Client: What are the two sequences?

Consultant: The target is a DNA-binding MarR family transcriptional regulator from Actinomycetes: MSGNETPEPRWLDDRQQQVWRQWLLAHRELNALISRQLQADGGLSLPDFEVLVALSEAPDRRLRATVLADGMFWERSRLSHQVKRMEARGLVSRIDCEQDRRGAWIGITAEGQAALDKVAPGHVETVRRHLFDRLDEASLEALGRATSAVLDGIDGPEVTYPNTKVS

The starting binder is a nanobody, numbered sequentially along its chain: EVQLVESGGGLVQAGESLRLSCAASGSKRLQLIRGWYRQPPGKQREGVAAISRKSLTDYAESVKGRFAISKANAKNTVYLQMNSLRPEDTAVYYCKVLAGAVSYWGQGTQVTVSS

The two are predicted to dock like this:
């Protein structure tokens, strides 16, 4: 009867490990399919596409780099490299605003909008064919509940374990 | 499936304030960017304000300093506080959530600002 123990890991059982590995693999495989479709339809990478979507729907079709990076779940350096590559291809432009000294703005160009418009229909069809068309109604509802439960936990109060901090 | 419901529109006089709300059904709490849009009479829909998951905000120049976007993650709700309203702010206002390449729109709420 021990009274003071170091917490043991809550190891996944065999079924949980299998589901976890399937989740990771399905995500990776779907992203590979989407990336091939975007490349074939319009020479865009998935990161190119996501940046263009965010900017195309932004106020004045531009966002500050910090806002865009946060929306992408990216570090500022990753966004900076991505924007540089996209700017060299004419898809986006940096906009200096002397009155707003908090940093550079990034805007979508006419060429960027045209590239987005070209790949978007094929993107939707790819997602439908390879994810949603595979699911019956019960499976879709179960996936919705499962992902909702996960997201609720992530969006809640910060979770800490006895020996770690989460910032 | 996600349903977005805007509320808080109405008829007001120039200089007055309104507060719009957008409640989302379903689990969209980890959205990339949330925003407000408007469609003025006879014009295309335009973005007004955006808010990121860390509550960083951007505004169209025409509303900067007058409008404020905010969110309440626990309620899955986004707000737009509109102060010092002008007749040119007259539009149907829509909220939108962006999750990757997928966007969801609400039905819209009418805001009319008389001179």
């Amino acid at each position: 009867m021990s009274g003071n123990e170091t917490p043991e890991p809550r190891w996944l059982d065999d079924r949980q490990q299998q589901v976890w590995r399937q989740w990771l693999l399905a995500h990776r495989e779907l992203n590979a399919l989407i990336s091939r479709q975007l490349q074939a339809d319009g020479g865009l990478s998935l990161p190119d596409f996501e940046v263009l979507v965010a900017l195309s729907e932004a106020p004045d079709r531009r966002l500050r780099a910090t806002v865009l990076a946060d929306g992408m779940f990216w570090e500022r350096s990753r966004l900076s490299h991505q924007v540089k590559r996209m700017e060299a291809r004419g898809l986006v432009s940096r906009i200096d605003c002397e009155q707003d000294r908090r940093g550079a703005w990034i805007g979508i160009t006419a060429e960027g909008q045209a590239a987005l418009d070209k790949v978007a229909p094929g993107h939707v069809e790819t997602v439908r064919r390879h994810l949603f068309d595979r699911l019956d109604e019960a499976s879709l509802e179960a996936l919705g509940r499962a992902t909702s439960a996960v997201l609720d936990g992530i969006d809640g109060p910060e979770v800490t374990y006895p020996n770690t901090k989460v910032s | 499936e996600v349903q977005l419901v805007e509320s808080g529109g109405g008829l007001v006089q120039a200089g007055e304030s309104l507060r719009l709300s957008c409640a989302a059904s379903g689990s969209k709490r980890l959205q990339l960017i949330r925003g407000w849009y408007r469609q003025p009479p006879g014009k295309q829909r335009e973005g007004v304000a955006a808010i990121s998951r860390k509550s960083l905000t951007d505004y169209a120049e025409s509303v900067k300093g007058r409008f404020a976007i905010s969110k309440a993650n626990a309620k899955n709700t986004v707000y737009l506080q509109m102060n010092s309203l002008r007749p040119e702010d007259t539009a149907v206002y829509y909220c939108k959530v962006l999750a990757g390449a997928v966007s969801y729109w609400g039905q819209g709420t009418q805001v009319t600002v008389s001179s």

Client: Where does it sit?

Consultant: On a largely helical surface including the target's Glu57, Arg64, Val67, Asp70 and Phe73, reached by all three CDR loops and some framework. Nothing here is measured: the structures and all effects on binding are computed predictions.

Client: What happens with aspartate in place of the binder's Lys54 and arginine in place of Lys96?

Consultant: The modelled interaction gets weaker. Lys54, in CDR2, lies against the target's Asp70, while Lys96, in CDR3, forms a salt bridge with the target's Glu57. The mutant has no reliable placement, but two neighbouring aspartates could repel each other.

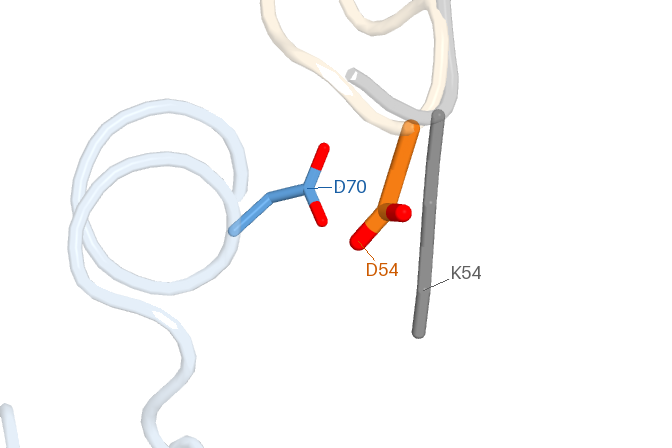
Aspartate in place of Lys54 near target Asp70, overlaid on the earlier pose, with the old side chain gray, the new orange and the target blue. Only one of the repeated predictions is pictured each time, with dashes for its possible hydrogen bonds; the text follows the consensus of the predictions, so the two can differ.

Client: And alanine in place of Leu32, histidine in place of Lys54, glycine in place of Ser55 and leucine in place of Gly100?

Consultant: This is expected to be a much stronger binder, and becomes the running best. His54 adds a hydrogen bond to the target's Asp70 and rests against its Tyr161. Ala32, in CDR1, gives up leucine's contact with target Phe73, while Gly55 and Leu100 contribute little directly. No single swap can take the credit.

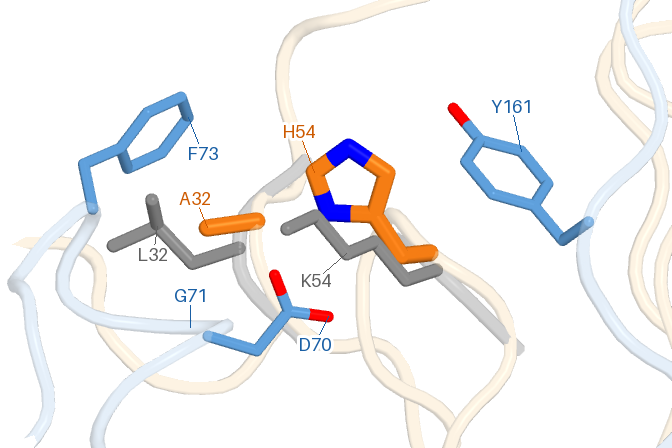
Histidine in place of Lys54 and alanine in place of Leu32, with target Asp70, Phe73 and Tyr161.

Client: How about tyrosine in place of Leu56, isoleucine in place of Tyr59 and valine in place of Ala99?

Consultant: Here the modelled interaction weakens. In CDR2, Tyr56 keeps leucine's contacts with target Thr66 and Val67 and adds Asp70. Positions 59 and 99 lose their faint contacts, and the binder shifts, bringing its Lys64 near the target's like-charged Arg64.

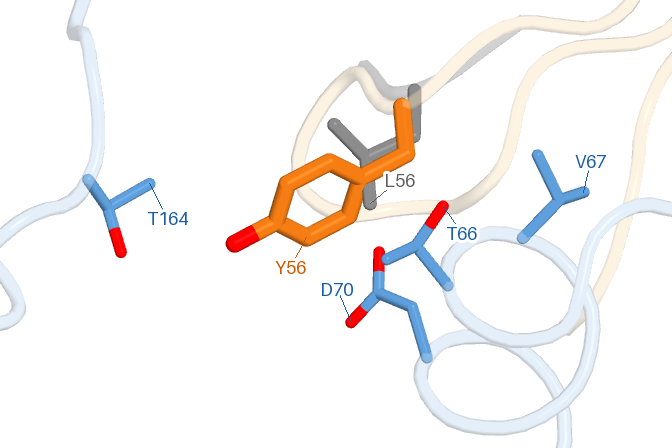
Tyrosine in place of Leu56, with target Thr66, Val67 and Asp70.

Client: Just tyrosine in place of Leu56 and isoleucine in place of Tyr59?

Consultant: Again, a weaker binder is expected. Tyr56 trades the target's Thr66 for Asp70, and Ile59 only grazes the target's Pro59 and Asp60. The ring may fit this patch less well than leucine.

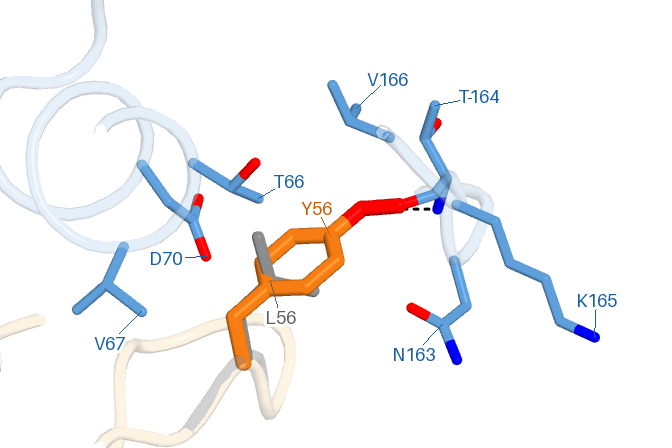
Tyrosine in place of Leu56, among target Thr66, Val67 and Asp70.

Client: Or isoleucine in place of Tyr59 with valine in place of Ala99?

Consultant: That pair also weakens the modelled interaction. Ile59 stays peripheral, and Val99, in CDR3, loses alanine's light contacts. The binder moves and CDR1 gains contacts with target Asp155, so the loss has no clear explanation.

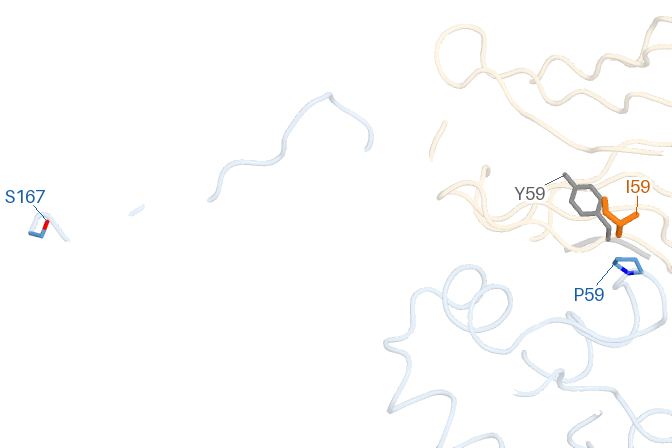
Isoleucine in place of Tyr59, with target Pro59 and Ser167.

Client: What about phenylalanine in place of Arg29, asparagine in place of Leu98 and leucine in place of Ala99?

Consultant: The modelled interaction is about unchanged, so the running best stays. In CDR1, Arg29 lies along target Leu151 and Asp155, whereas phenylalanine only brushes Leu151. Asn98 replaces leucine's packing with a hydrogen bond to target Glu57, perhaps compensating, and Leu99 makes no lasting contact.

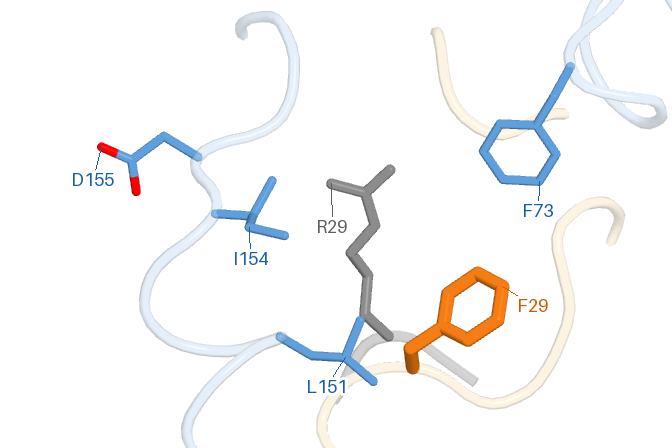
Phenylalanine in place of Arg29, with target Leu151, Ile154 and Asp155.

Client: And methionine in place of Arg34, isoleucine in place of Tyr59 and valine in place of Ala99?

Consultant: The modelled interaction gets stronger, and this becomes the running best. The other two swaps lose without Met34, so it makes the difference in this combination. Yet neither arginine nor methionine at this CDR1 position holds the target. The effect may be indirect: the binder shifts, settling Leu98 on target Ala54 and Ala101 on target Val53.

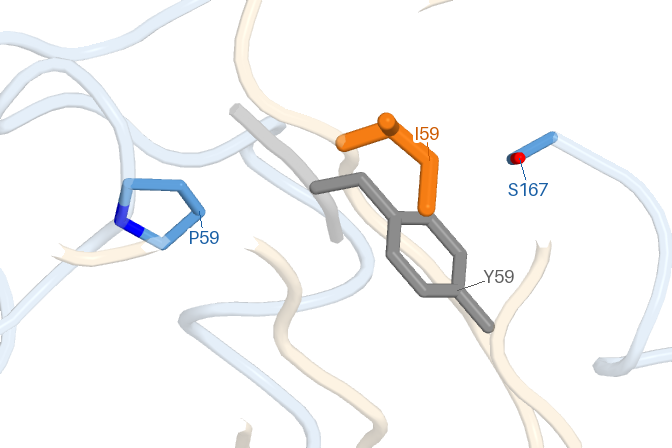
Isoleucine in place of Tyr59, near target Pro59 and Ser167.

Client: What of threonine in place of Ser52 and lysine in place of His54?

Consultant: We expect a stronger binder, so both CDR2 swaps carry forward. Thr52 keeps serine's hydrogen bond to target Asp70 and adds contact with Val67, plausibly through its extra methyl group. Lys54 replaces histidine's side-chain hydrogen bond with a salt bridge to Asp70, while the binder's Arg53 loses its own.

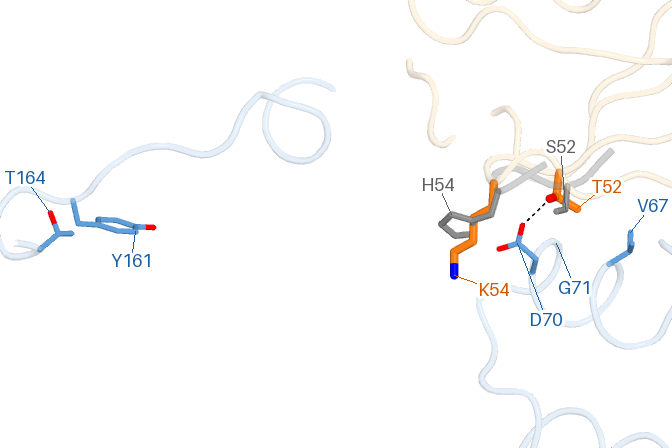
Lysine in place of His54 and threonine in place of Ser52, with target Val67 and Asp70.

Client: Serine in place of Thr52, with aspartate in place of Leu56?

Consultant: The modelled interaction gets weaker. Ser52 retains threonine's contacts, but Asp56 hardly reaches target Thr66 and Val67, where leucine sits snugly. Lys54 also loses its salt bridge. A carboxylate probably suits neither the greasy Val67 nor the nearby Asp70.

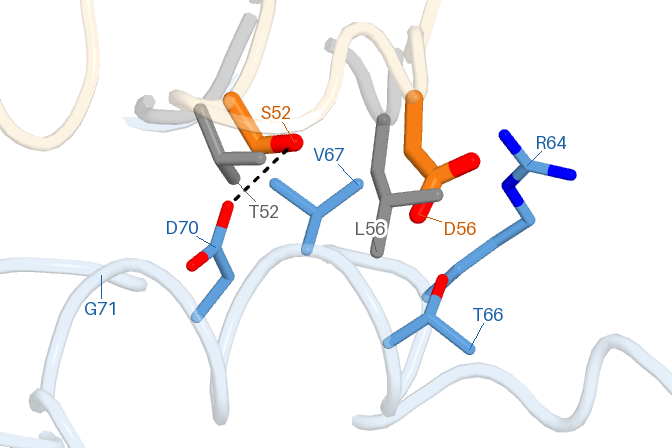
Serine in place of Thr52 and aspartate in place of Leu56, with target Thr66, Val67 and Asp70.

Client: How about leucine in place of Ile33, arginine in place of Leu56 and glycine in place of Val99?

Consultant: A weaker binder is predicted. Arg56 gains a salt bridge with target Asp70 but leaves Val67. Leu33, in CDR1, loosens contact with target Gly71, and Gly99 trades valine's contact with target Phe73 for a backbone hydrogen bond to Glu57. The polar gains apparently cannot repay the lost packing.

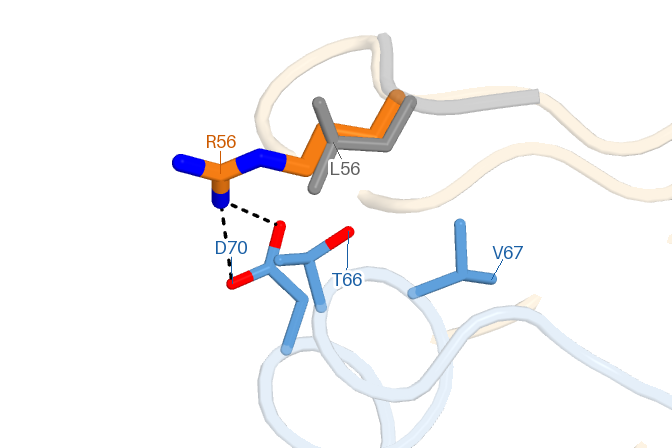
Arginine in place of Leu56, with target Thr66, Val67 and Asp70.

Client: And phenylalanine in place of Leu30, valine in place of Thr57 and asparagine in place of Lys96?

Consultant: The modelled interaction becomes far weaker. Phe30 still meets target Leu151, and Val57 reaches target Thr164 as the binder shifts. Neutral, shorter Asn96 loses the salt bridge to target Glu57, which is the likeliest cost.

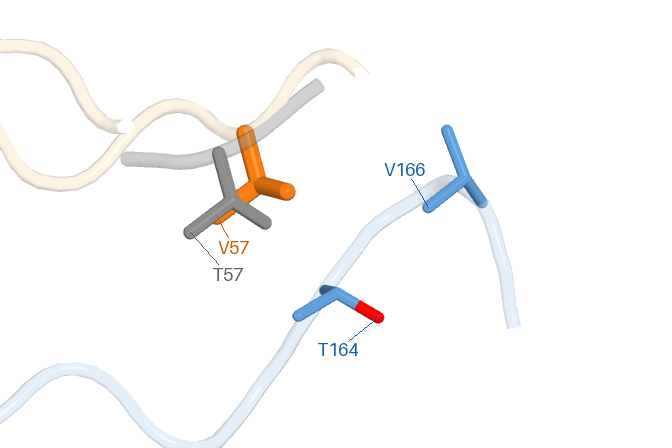
Valine in place of Thr57, near target Thr164 and Val166, with the old binder overlaid on the new pose.

Client: Valine in place of Arg29, methionine in place of Ala50 and phenylalanine in place of Arg53?

Consultant: That is expected to be a much weaker binder. In CDR2, Met50 and Phe53 keep their predecessors' contacts and add others. But the pose changes: Val29 loses arginine's hold on target Leu151 and Ile154, and Leu30 leaves Leu151. The added bulk may displace CDR1.

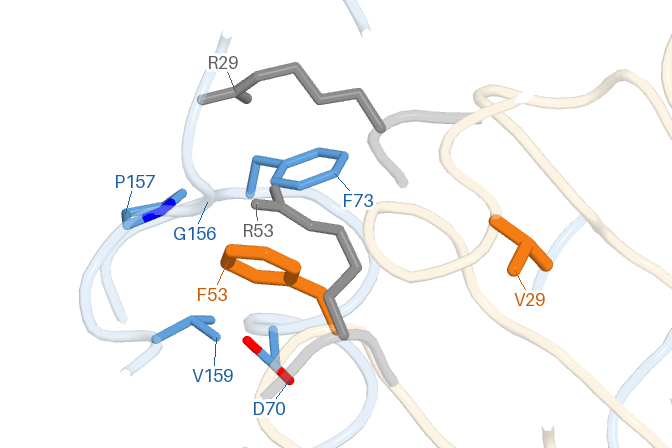
Valine in place of Arg29 and phenylalanine in place of Arg53, with target Phe73, Pro157 and Val159, the old binder overlaid on the new pose.

Client: What about isoleucine in place of Leu30 and glycine in place of Arg53?

Consultant: These give a weaker modelled interaction. Glycine has no side chain to lay against target Phe73, as arginine does. The binder shifts, and Ile30 moves from target Leu151 to Val159, so two nonpolar contacts are given up for one.

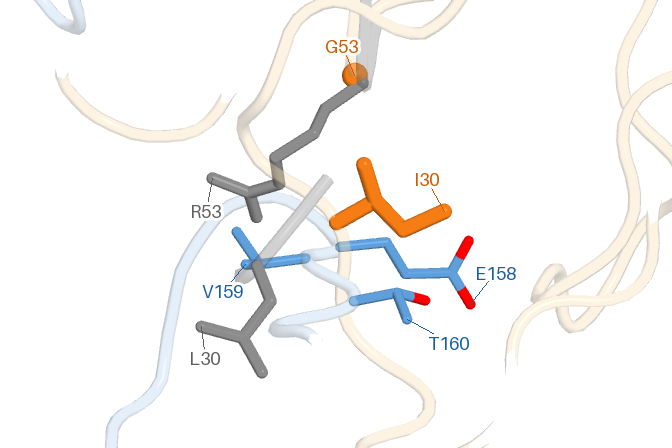
Isoleucine in place of Leu30 and glycine in place of Arg53, near target Glu158 and Val159, with the old binder overlaid on the new pose.

Client: Tyrosine in place of Leu56, tyrosine in place of Leu98 and phenylalanine in place of Leu100?

Consultant: The modelled interaction weakens sharply. In the running best, these leucines cover the target's Val67, Ala54 and Phe73, respectively. Three rings may crowd those surfaces, but the mutant's position is too uncertain to tell.

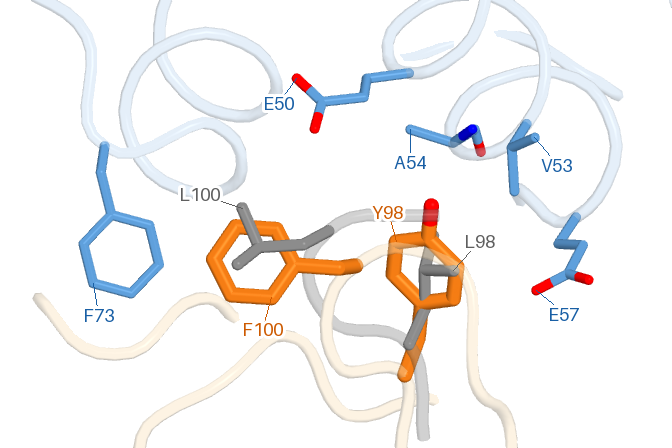
Tyrosine in place of Leu98 and phenylalanine in place of Leu100, with target Ala54, Glu57 and Phe73.

Client: And arginine in place of Met34, aspartate in place of Gly55, tyrosine in place of Leu56 and tyrosine in place of Ile59?

Consultant: Expect a far weaker binder. Tyr56 loses target Thr66, Asp55 merely skims target Lys165, and the shifted binder loses the salt bridge from Lys54 to target Asp70. Positions 34 and 59 show no contact change, although removing Met34 may cost its indirect benefit.

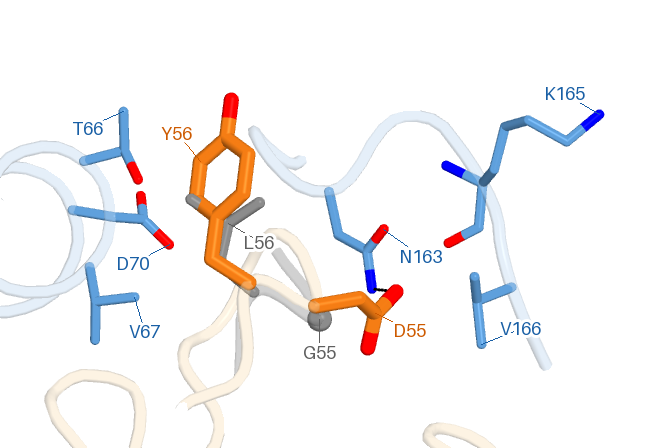
Tyrosine in place of Leu56 and aspartate in place of Gly55, with target Thr66, Val67, Asp70 and Lys165.

Client: Serine in place of Ala50 and glycine in place of Asp58?

Consultant: The modelled interaction gets much weaker, with no dependable pose. Ala50 normally rests on target Pro59. Asp58, in CDR2, pairs with target Arg64 by salt bridge and backbone hydrogen bond, and fits against Leu63, Val67 and Trp105. Removing that side chain probably removes an anchor.

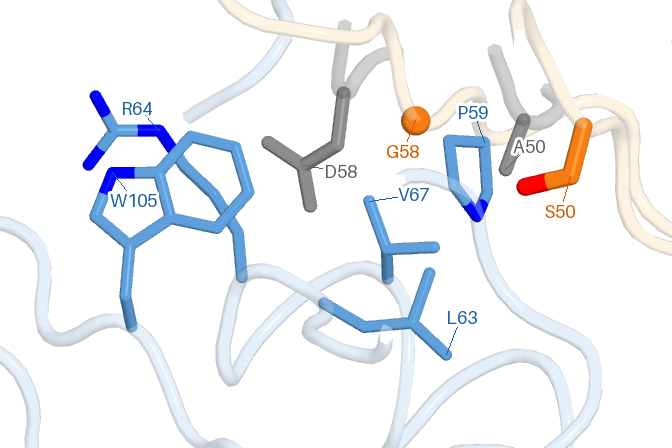
Glycine in place of Asp58 and serine in place of Ala50, with target Pro59, Arg64 and Trp105.

Client: How about alanine in place of Ser27, tyrosine in place of Arg53, asparagine in place of Asp58 and histidine in place of Leu100?

Consultant: This too is expected to be a much weaker binder, and it cannot be placed reliably. Asparagine keeps aspartate's shape without the charge, hinting that the salt bridge to target Arg64 matters. However, the other swaps alter residues touching target Leu151 and Phe73, so the cause stays open.

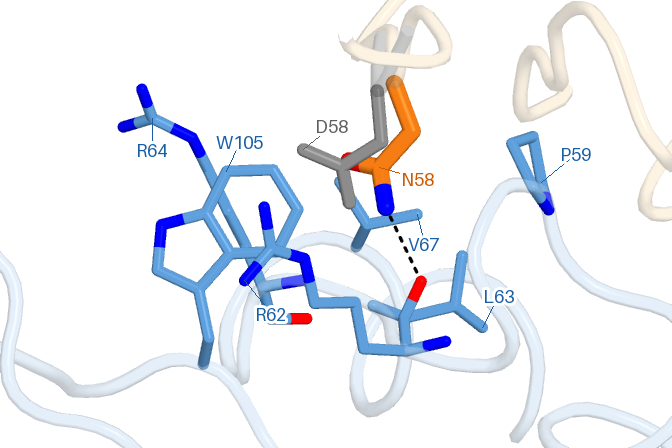
Asparagine in place of Asp58, with target Leu63, Arg64, Val67 and Trp105.

Client: And phenylalanine in place of Arg29 with alanine in place of Leu56?

Consultant: The modelled interaction is weaker. Small Ala56 no longer reaches target Thr66, and Phe29 loses target Leu151 and Ile154. CDR1 gains polar contacts as the binder shifts, but leaves target Gly71 and Phe73. An earlier mutant tolerates Phe29, so the shortened position 56 is suspect.

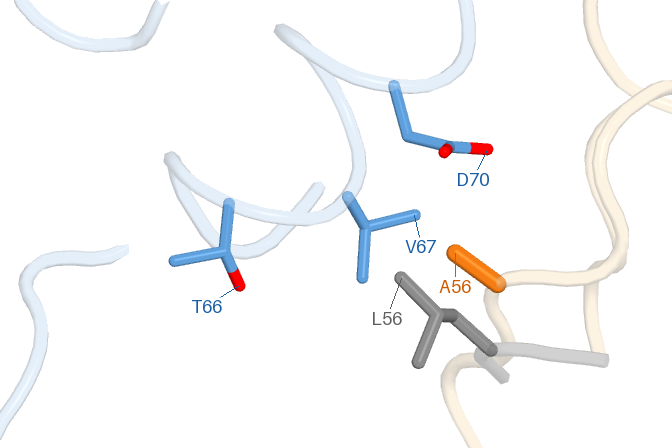
Alanine in place of Leu56, with target Thr66, Val67 and Asp70.

Client: Which design comes out best overall?

Consultant: The one from the Thr52 and Lys54 mutant, expected to be a much stronger binder than the start: EVQLVESGGGLVQAGESLRLSCAASGSKRLQAIMGWYRQPPGKQREGVAAITRKGLTDIAESVKGRFAISKANAKNTVYLQMNSLRPEDTAVYYCKVLVLAVSYWGQGTQVTVSS

It carries Ala32, Met34, Thr52, Gly55, Ile59, Val99 and Leu100, with the original Lys54 restored.

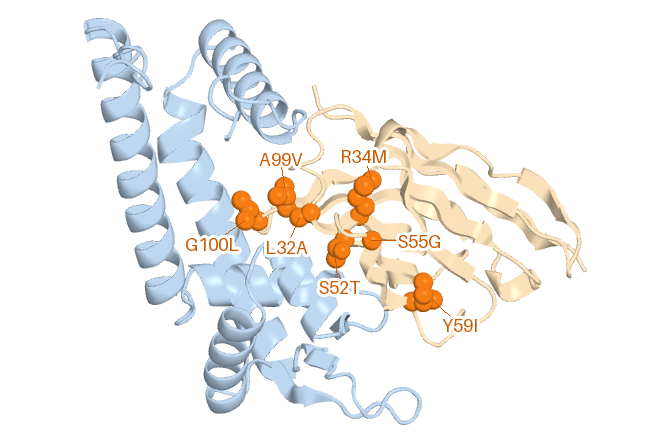
The final complex, target pale blue and binder pale orange, with side chains that differ from the start as orange spheres.

Client: So what does this target want?

Consultant: The predictions favor matched charges alongside modestly sized nonpolar side chains. The binder's Asp58 pairs with target Arg64, Lys96 with target Glu57, and Lys54 with target Asp70, which Thr52 also hydrogen-bonds. Leu56 covers target Thr66 and Val67. Arg53, Val99 and Leu100 gather around target Phe73, while Arg29 and Leu30 meet target Leu151. Met34 appears to help indirectly.

Most swaps come in groups, so individual lessons remain inferences. Still, the predictions discourage neutralizing positions 58 or 96, placing acids near the target's Asp70, replacing Arg53, and putting aromatic, charged or tiny side chains at position 56.